Mutations in a minibinder against DprA-like DNA processing chain A

The surface that this binder covers on DprA-like DNA processing chain A centers on a helix with exposed methionine, alanine and isoleucine side chains. Loops carrying charged and polar residues border it, along with a strand near the C-terminus.

Target sequence: MKRILVTGSRDWTDEATVKMALAIHCVGEDQITVVHGACPTGADKFADYFAERHPRCTPERHPANWDAPCGPTCYHRPRFKNGKPYCPIQGHIRNQEMVNLGADVCLAFPLGESKGTRDCMRRAKRAGIHVINYGDN

Starting binder, 89 residues: NRMKKLKEVQGLLTRLVEEIGEPDIELQRAAASGNIEEFVKALINALKRLGIEPSDFIRMMIYQIKETEDPLAKQLLKEILAEFIERTK

Folding the sequences together gives this model.
């Protein structure tokens, strides 16, 4: 079973590039798991749509636990969204979780600084996962 | 050797299109012909049916060429891309 890790900007709009990148890496594979951060927009959304519609793909969703309180080792102050506090490092924790589960390739779709995406790319590279960057043209 | 590799490369591109959509008999036949012009004509038609813009496919081909290590396969992908660009201007 092949595992494809998708990381990318929530602002990524080019669905065609995400679909074609995934399709290339599905050729010749019996079963594929598409691993992503479950963001409701952007690259994660497009990857999830592809995996749901592709008969040999299964999506594996890893949402960040944004509502988790900052733990005793958290170096960030809580930040606020819609008046509710959240822990800003939860995206990094989720990224490391995905990388620790392993992947055969990481398909990356960063826009601009895209700090969360580049964090996931860096963690994947450190783990020996091949990263293909479809952004930064 | 070149003809075999060309059919392999065109077969890869055919399977890519079919992974996005559905089996495409015209594209399959063109890939088997060993004729780059015929393959690119069929490919353009297949991409239109899928709603894939030529510029998006060109960008994907550039990425695929970069990731291809076999020098002959890389050269053939470049030839296919050149024909594709010419026909979609």

The binder's first and fourth helices, together with its loop residue Ile52, cover Met20, Ala23 and Ile24 of the target. The first helix also reaches target Val27, His54 and Arg56, while the fourth runs from target Asp14 across to His130, Ile132 and Tyr134. All structures here are modeled, and every effect on binding is a prediction rather than a measurement. Each mutant is compared with the parent sequence, meaning the best design up to that point.

Binder Glu19 to Asp: a far worse binder, by prediction. From the first helix, the glutamate rests against target Ala23, hydrogen bonds to His54 and forms a salt bridge with Arg56. Aspartate keeps the charge but is one methylene shorter, so it may fail to reach these partners. The mutant cannot be placed reliably on the target, which leaves that explanation unconfirmed. Glu19 stays.

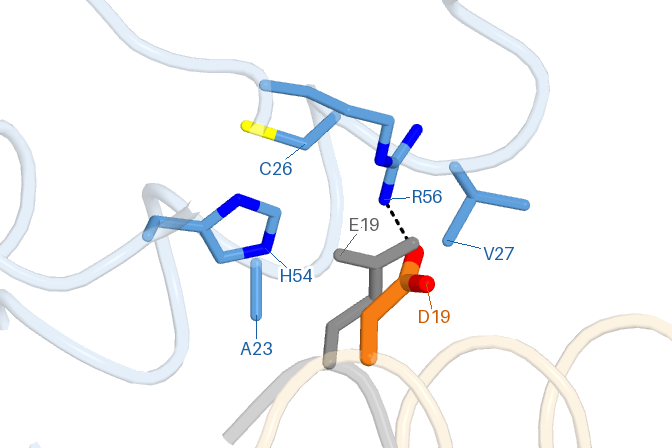
Binder Glu19 to Asp near target Ala23, His54 and Arg56, with the old side chain in gray, the new one in orange and target residues in blue. These views use one predicted model apiece and draw its polar contacts as dashes; a bond that most other predictions lack is treated as absent in the text.

Once Asp56 to Ser is introduced in the binder's fourth helix, the predicted interaction strengthens. The aspartate touches target Ala16 but sits close to another negative charge, target Asp14. Serine only grazes target Asp14, Ala16 and Met20, so the benefit probably comes from relieving repulsion. Ser56 is carried forward.

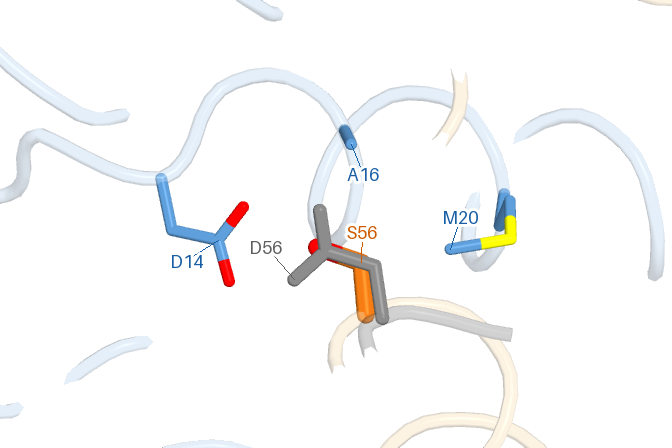
Binder Asp56 to Ser, with target Asp14, Ala16 and Met20.

The binder's Glu67 to Gly mutant is set against the parent sequence, and its computed binding is inferior. The glutamate, farther along the fourth helix, hydrogen bonds to target His130 and lies against Ile132. Glycine holds no lasting contact with the target, and its flexibility may also loosen the helix. Glu67 is kept.

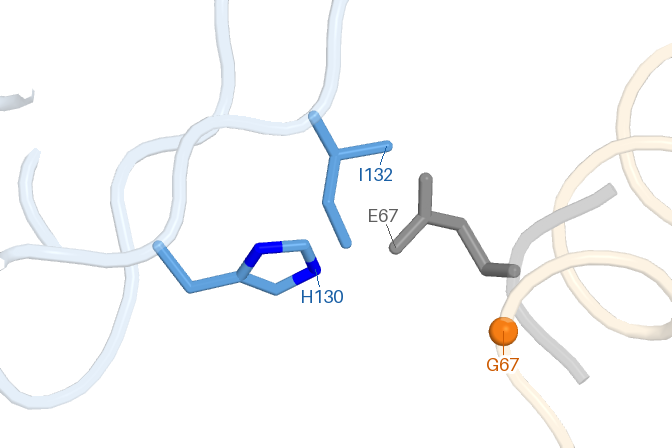
Binder Glu67 to Gly beside target His130 and Ile132.

With Leu16 to Val in place on the binder's first helix, predicted binding rises sharply. In the parent sequence the leucine leans on target Ile24, whereas valine meets both Ala23 and Ile24. A shorter side chain may let the two helices settle together more comfortably while still covering this nonpolar patch. Val16 joins the parent sequence.

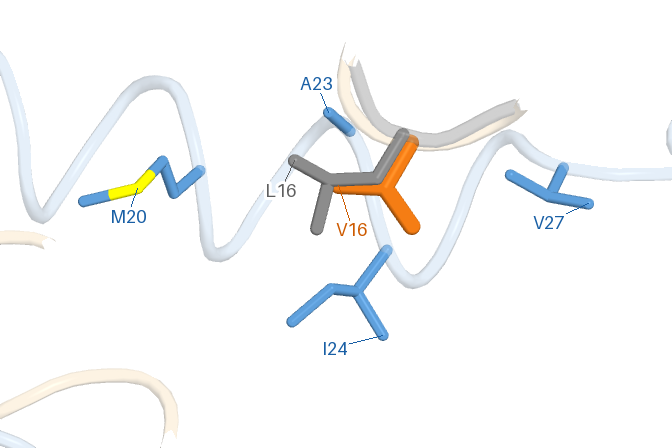
Binder Leu16 to Val, with target Met20, Ala23, Ile24 and Val27.

Binder Arg15 to Tyr: a worse binder in the model. Either side chain lies against target Val27, but the neighbors on the first helix shift. Binder Glu19 loses contact with target Cys26 and Val27, and trades its side-chain hydrogen bond to His54 for a backbone one and some packing. Binder Val16 gains contact with target Met20. The rigid ring may disturb the arrangement around Glu19, and Arg15 is retained.

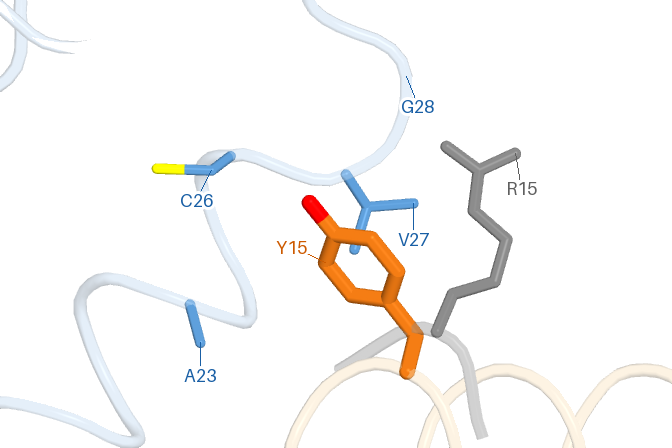
Binder Arg15 to Tyr near target Ala23, Cys26 and Val27.

Once Met60 to Phe is introduced in the binder's fourth helix, the modeled interaction strengthens. Methionine spreads over target Thr17, Met20, Ala21, Ile24 and Tyr134, while phenylalanine confines itself to Met20, Ala21 and Ile24. Binder Leu12 now reaches target Ile24 and Val27, and binder Val16 exchanges target Ala23 for Met20. The flat, stiff ring plausibly fits the hydrophobic center better, even though it touches less of the surroundings. Phe60 is adopted.

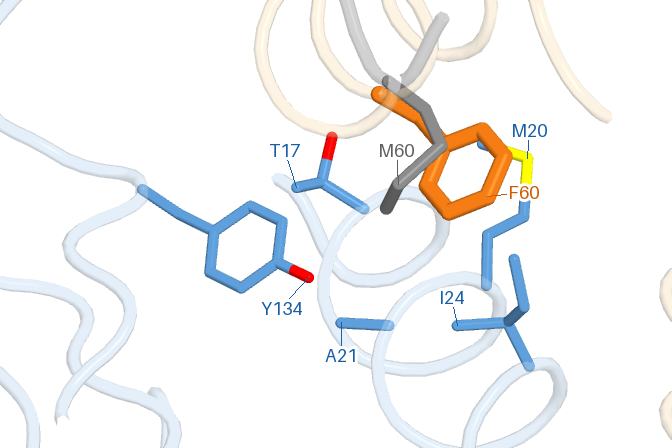
Binder Met60 to Phe among target Thr17, Met20, Ala21, Ile24 and Tyr134.

The binder's Ile52 to Tyr mutant is compared with the parent sequence, and its predicted binding is far inferior. Both residues reach from the binder loop to target Ala16 and Met20. Elsewhere, binder Arg59 loses a hydrogen bond to the backbone of target Tyr134. The larger ring might nudge the fourth helix, but the contacts do not readily explain so large a drop. Ile52 remains.

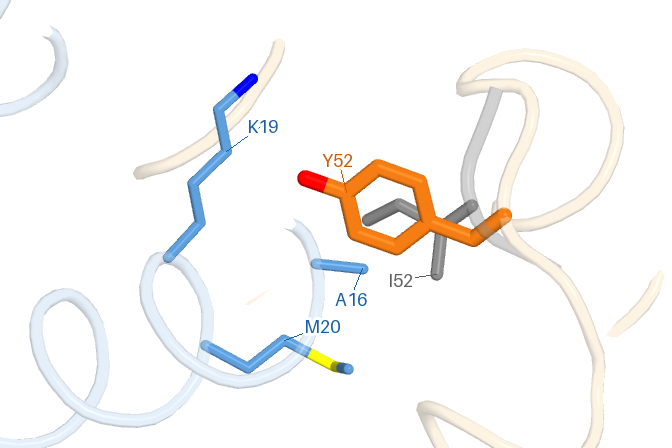
Binder Ile52 to Tyr, with target Ala16, Lys19 and Met20.

With Ile20 to Asp in place on the binder's first helix, computed binding falls steeply. Isoleucine covers target Lys19, Met20 and Ala23. Aspartate replaces that packing with a salt bridge to Lys19, and binder Ile52 comes away from target Met20, although binder Val16 regains target Ala23. The ion pair apparently cannot repay the lost hydrophobic cover and the cost of drawing a carboxylate out of water. Ile20 stays.

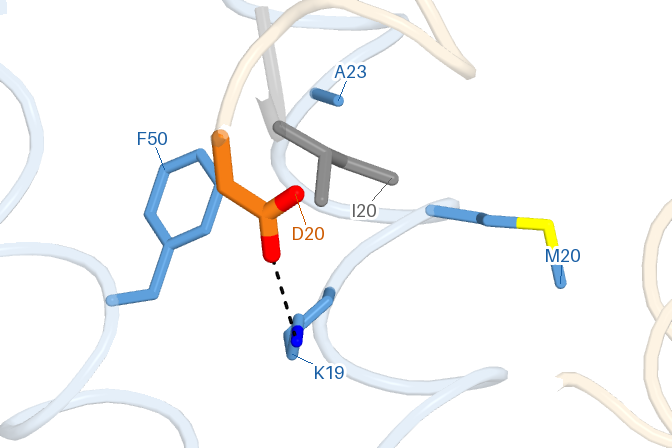
Binder Ile20 to Asp near target Lys19, Met20, Ala23 and Phe50.

Binder Phe60 to Glu: a much worse binder, as modeled. Glutamate still touches target Met20 and Ile24 but gives up Ala21. Binder Leu12 parts from target Ile24 and Val27, and binder Val16 from target Met20. New contacts, from binder Phe57, Arg59 and Tyr63 to target Met20, Thr17 and Ile132 respectively, do not make up the difference. The likely problem is an unpaired charge at the nonpolar center of the site. Phe60 is kept.

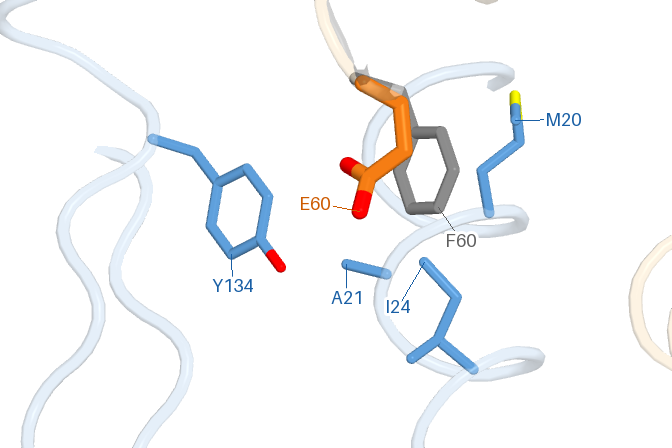
Binder Phe60 to Glu, with target Met20, Ala21, Ile24 and Tyr134.

Once Val16 to Ile is introduced in the binder, the predicted interaction weakens. Valine contacts target Met20 and Ile24, and isoleucine keeps only Ile24. Both branch at the beta carbon, so branching alone is unlikely to be what this position needs. Together with the earlier leucine, the result suggests a limit on size. Val16 remains.

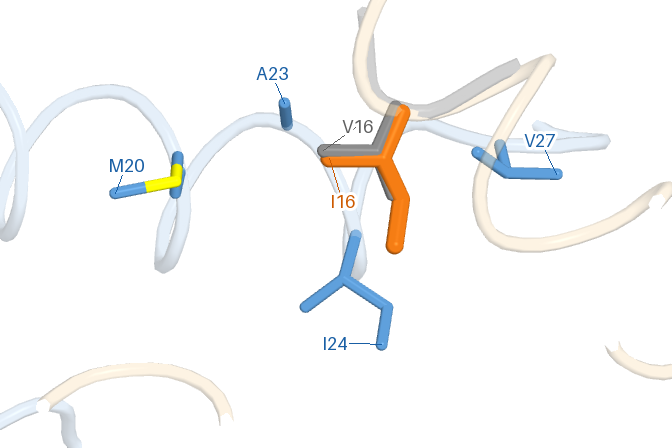
Binder Val16 to Ile facing target Met20, Ala23, Ile24 and Val27.

The binder's Tyr63 to Val mutant is set against the parent sequence, and its modeled binding is superior. From the fourth helix, tyrosine lies along target Asn133, Tyr134 and Asn137 and hydrogen bonds to the Asn137 backbone. Valine touches only Tyr134, and binder Arg59 loses its bond to that residue's backbone. These losses do not explain a gain, though a compact side chain may be easier to accommodate beside the target's C-terminus. Val63 is carried forward.

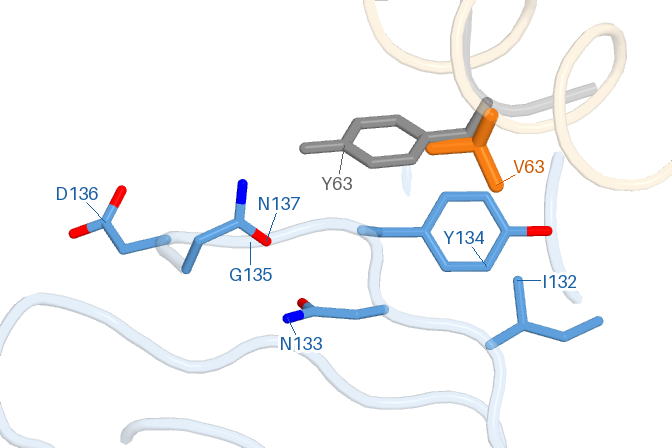
Binder Tyr63 to Val beside the target segment from Ile132 to Asn137.

With Glu67 to Asp in place on the binder, predicted binding stays level. Aspartate preserves both the hydrogen bond to target His130 and the contact with Ile132. Read alongside the glycine mutant, this suggests that the contacts are useful and that either acid can supply them. The parent sequence keeps Glu67.

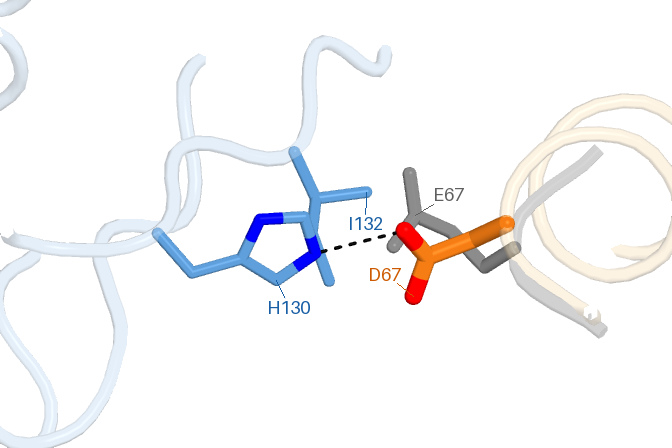
Binder Glu67 to Asp, with target His130 and Ile132.

Binder Arg15 to Lys: no appreciable change in computed binding. Lysine rests on target Val27 just as arginine does. Unlike tyrosine, both offer a flexible aliphatic stem with a positive tip, which seems to suit this edge of the site. Arg15 stays.

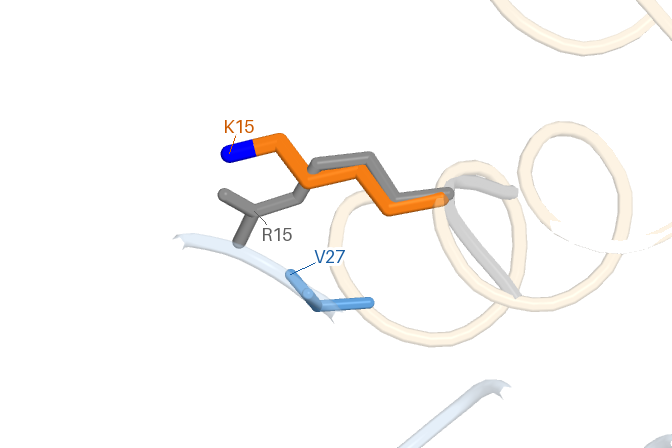
Binder Arg15 to Lys next to target Val27.

Once Arg59 to Tyr is introduced in the binder's fourth helix, the modeled interaction is essentially unaltered. Arginine contacts target Trp12 and Thr17 and forms a salt bridge with Asp14. Tyrosine keeps Thr17 but turns to target Tyr134 and Asn137, hydrogen bonding to the Tyr134 backbone. One set of interactions appears to offset the other, and Arg59 is retained.

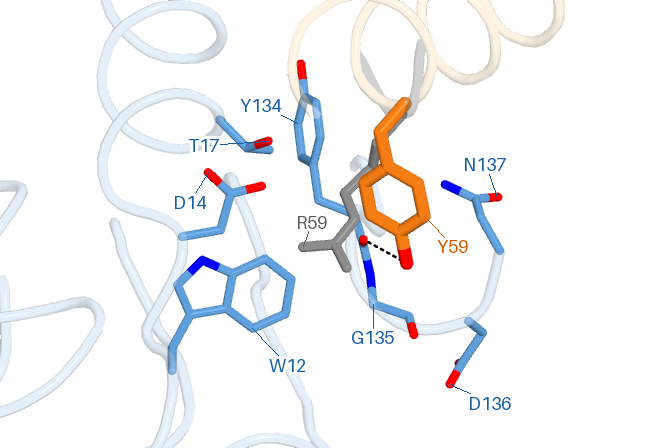
Binder Arg59 to Tyr among target Trp12, Asp14, Thr17, Tyr134 and Asn137.

The binder's Leu12 to Gly mutant is compared with the parent sequence, and its predicted binding is practically indistinguishable. Leucine reaches from the first helix to target Ile24 and Val27, whereas glycine has no consistent partner. Binder Val16 also loses target Met20, but binder Glu19 gains packing against target Val27 and His54. That adjustment may compensate, or the leucine may simply contribute little. Leu12 remains.

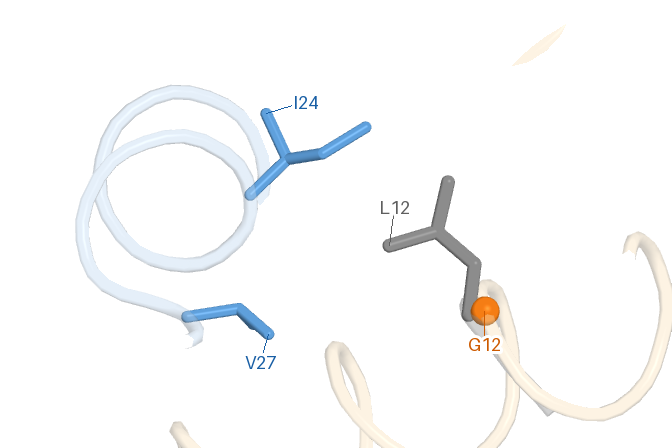
Binder Leu12 to Gly, with target Ile24 and Val27.

With Val16 to Thr in place on the binder, expected binding holds level. Threonine keeps target Ile24 and touches Ala23 instead of Met20, while binder Phe57 picks up target Met20 and binder Ile62 reaches target Asn137. Threonine has nearly the shape of valine, so its tolerance supports the idea that size matters more here than a wholly nonpolar surface. Val16 is kept.

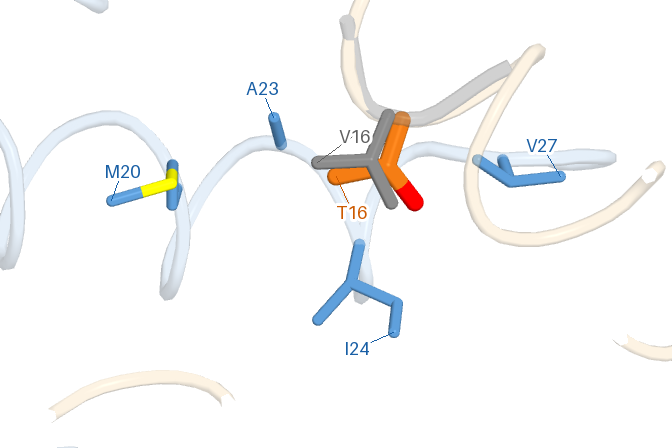
Binder Val16 to Thr near target Met20, Ala23, Ile24 and Val27.

Binder Ile52 to Tyr, now in the parent sequence carrying Val63: no real change in predicted binding. Both side chains again contact target Ala16 and Met20. The hydrogen bond from binder Arg59 to target Tyr134, which this mutation broke earlier, is already absent, so there may be less to disturb. The contrast warns that a mutation's effect can depend on the rest of the sequence. Ile52 stays.

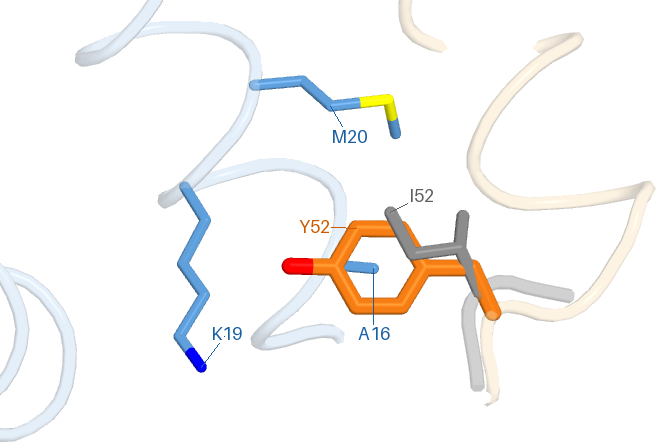
Binder Ile52 to Tyr beside target Ala16, Lys19 and Met20.

Once Gln64 to Met is introduced in the binder's fourth helix, the computed interaction persists much as before. Glutamine lies against target Ile24 and hydrogen bonds to Tyr134. Methionine keeps only the Ile24 contact, where its greater hydrophobicity may balance the missing bond. Gln64 is retained.

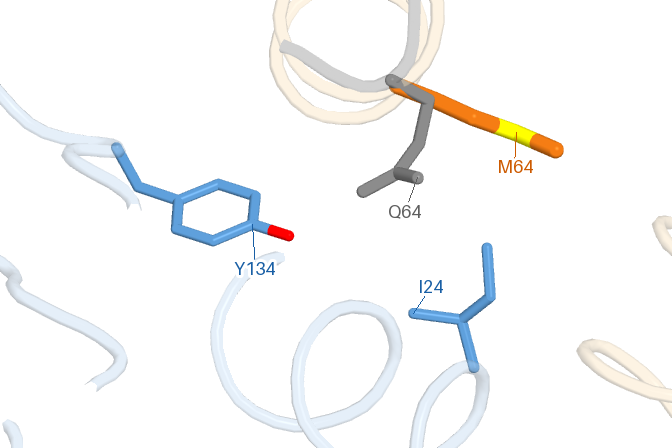
Binder Gln64 to Met, with target Ile24 and Tyr134.

The best design overall combines Leu16 to Val, Asp56 to Ser, Met60 to Phe and Tyr63 to Val. It is predicted to bind far better than the starting binder, and its interface is modeled with confidence.

Final binder sequence: NRMKKLKEVQGLLTRVVEEIGEPDIELQRAAASGNIEEFVKALINALKRLGIEPSSFIRFMIVQIKETEDPLAKQLLKEILAEFIERTK

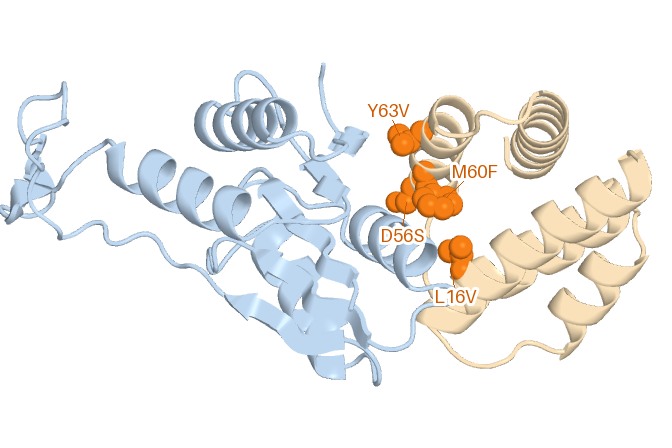
The final complex, with the target in pale blue, the binder in pale orange and the side chains that differ from the start as orange spheres.

Against this target, the predictions favor closely fitted nonpolar cover over Met20, Ala21, Ala23 and Ile24. On the binder, that means phenylalanine at position 60, a hydrophobic residue such as isoleucine at 20, and a compact valine or threonine at 16. Around this center they favor binder Glu19 reaching target His54 and Arg56, and either acid at binder position 67 for target His130. They also prefer valine to tyrosine at 63, and a small neutral residue at 56, where the final serine hydrogen bonds to target Asp14. Binder position 15 accepts arginine or lysine, and positions 12, 59 and 64 each tolerate the replacement tried.

The predictions argue against acids at binder positions 20 and 60, a negative charge at 56, a shortened side chain at 19, leucine or isoleucine at 16, tyrosine at 15 and glycine at 67. Tyrosine at 52 is neutral at best. They lean toward side chains whose size and charge match the local target surface, even where an alternative touches more of it.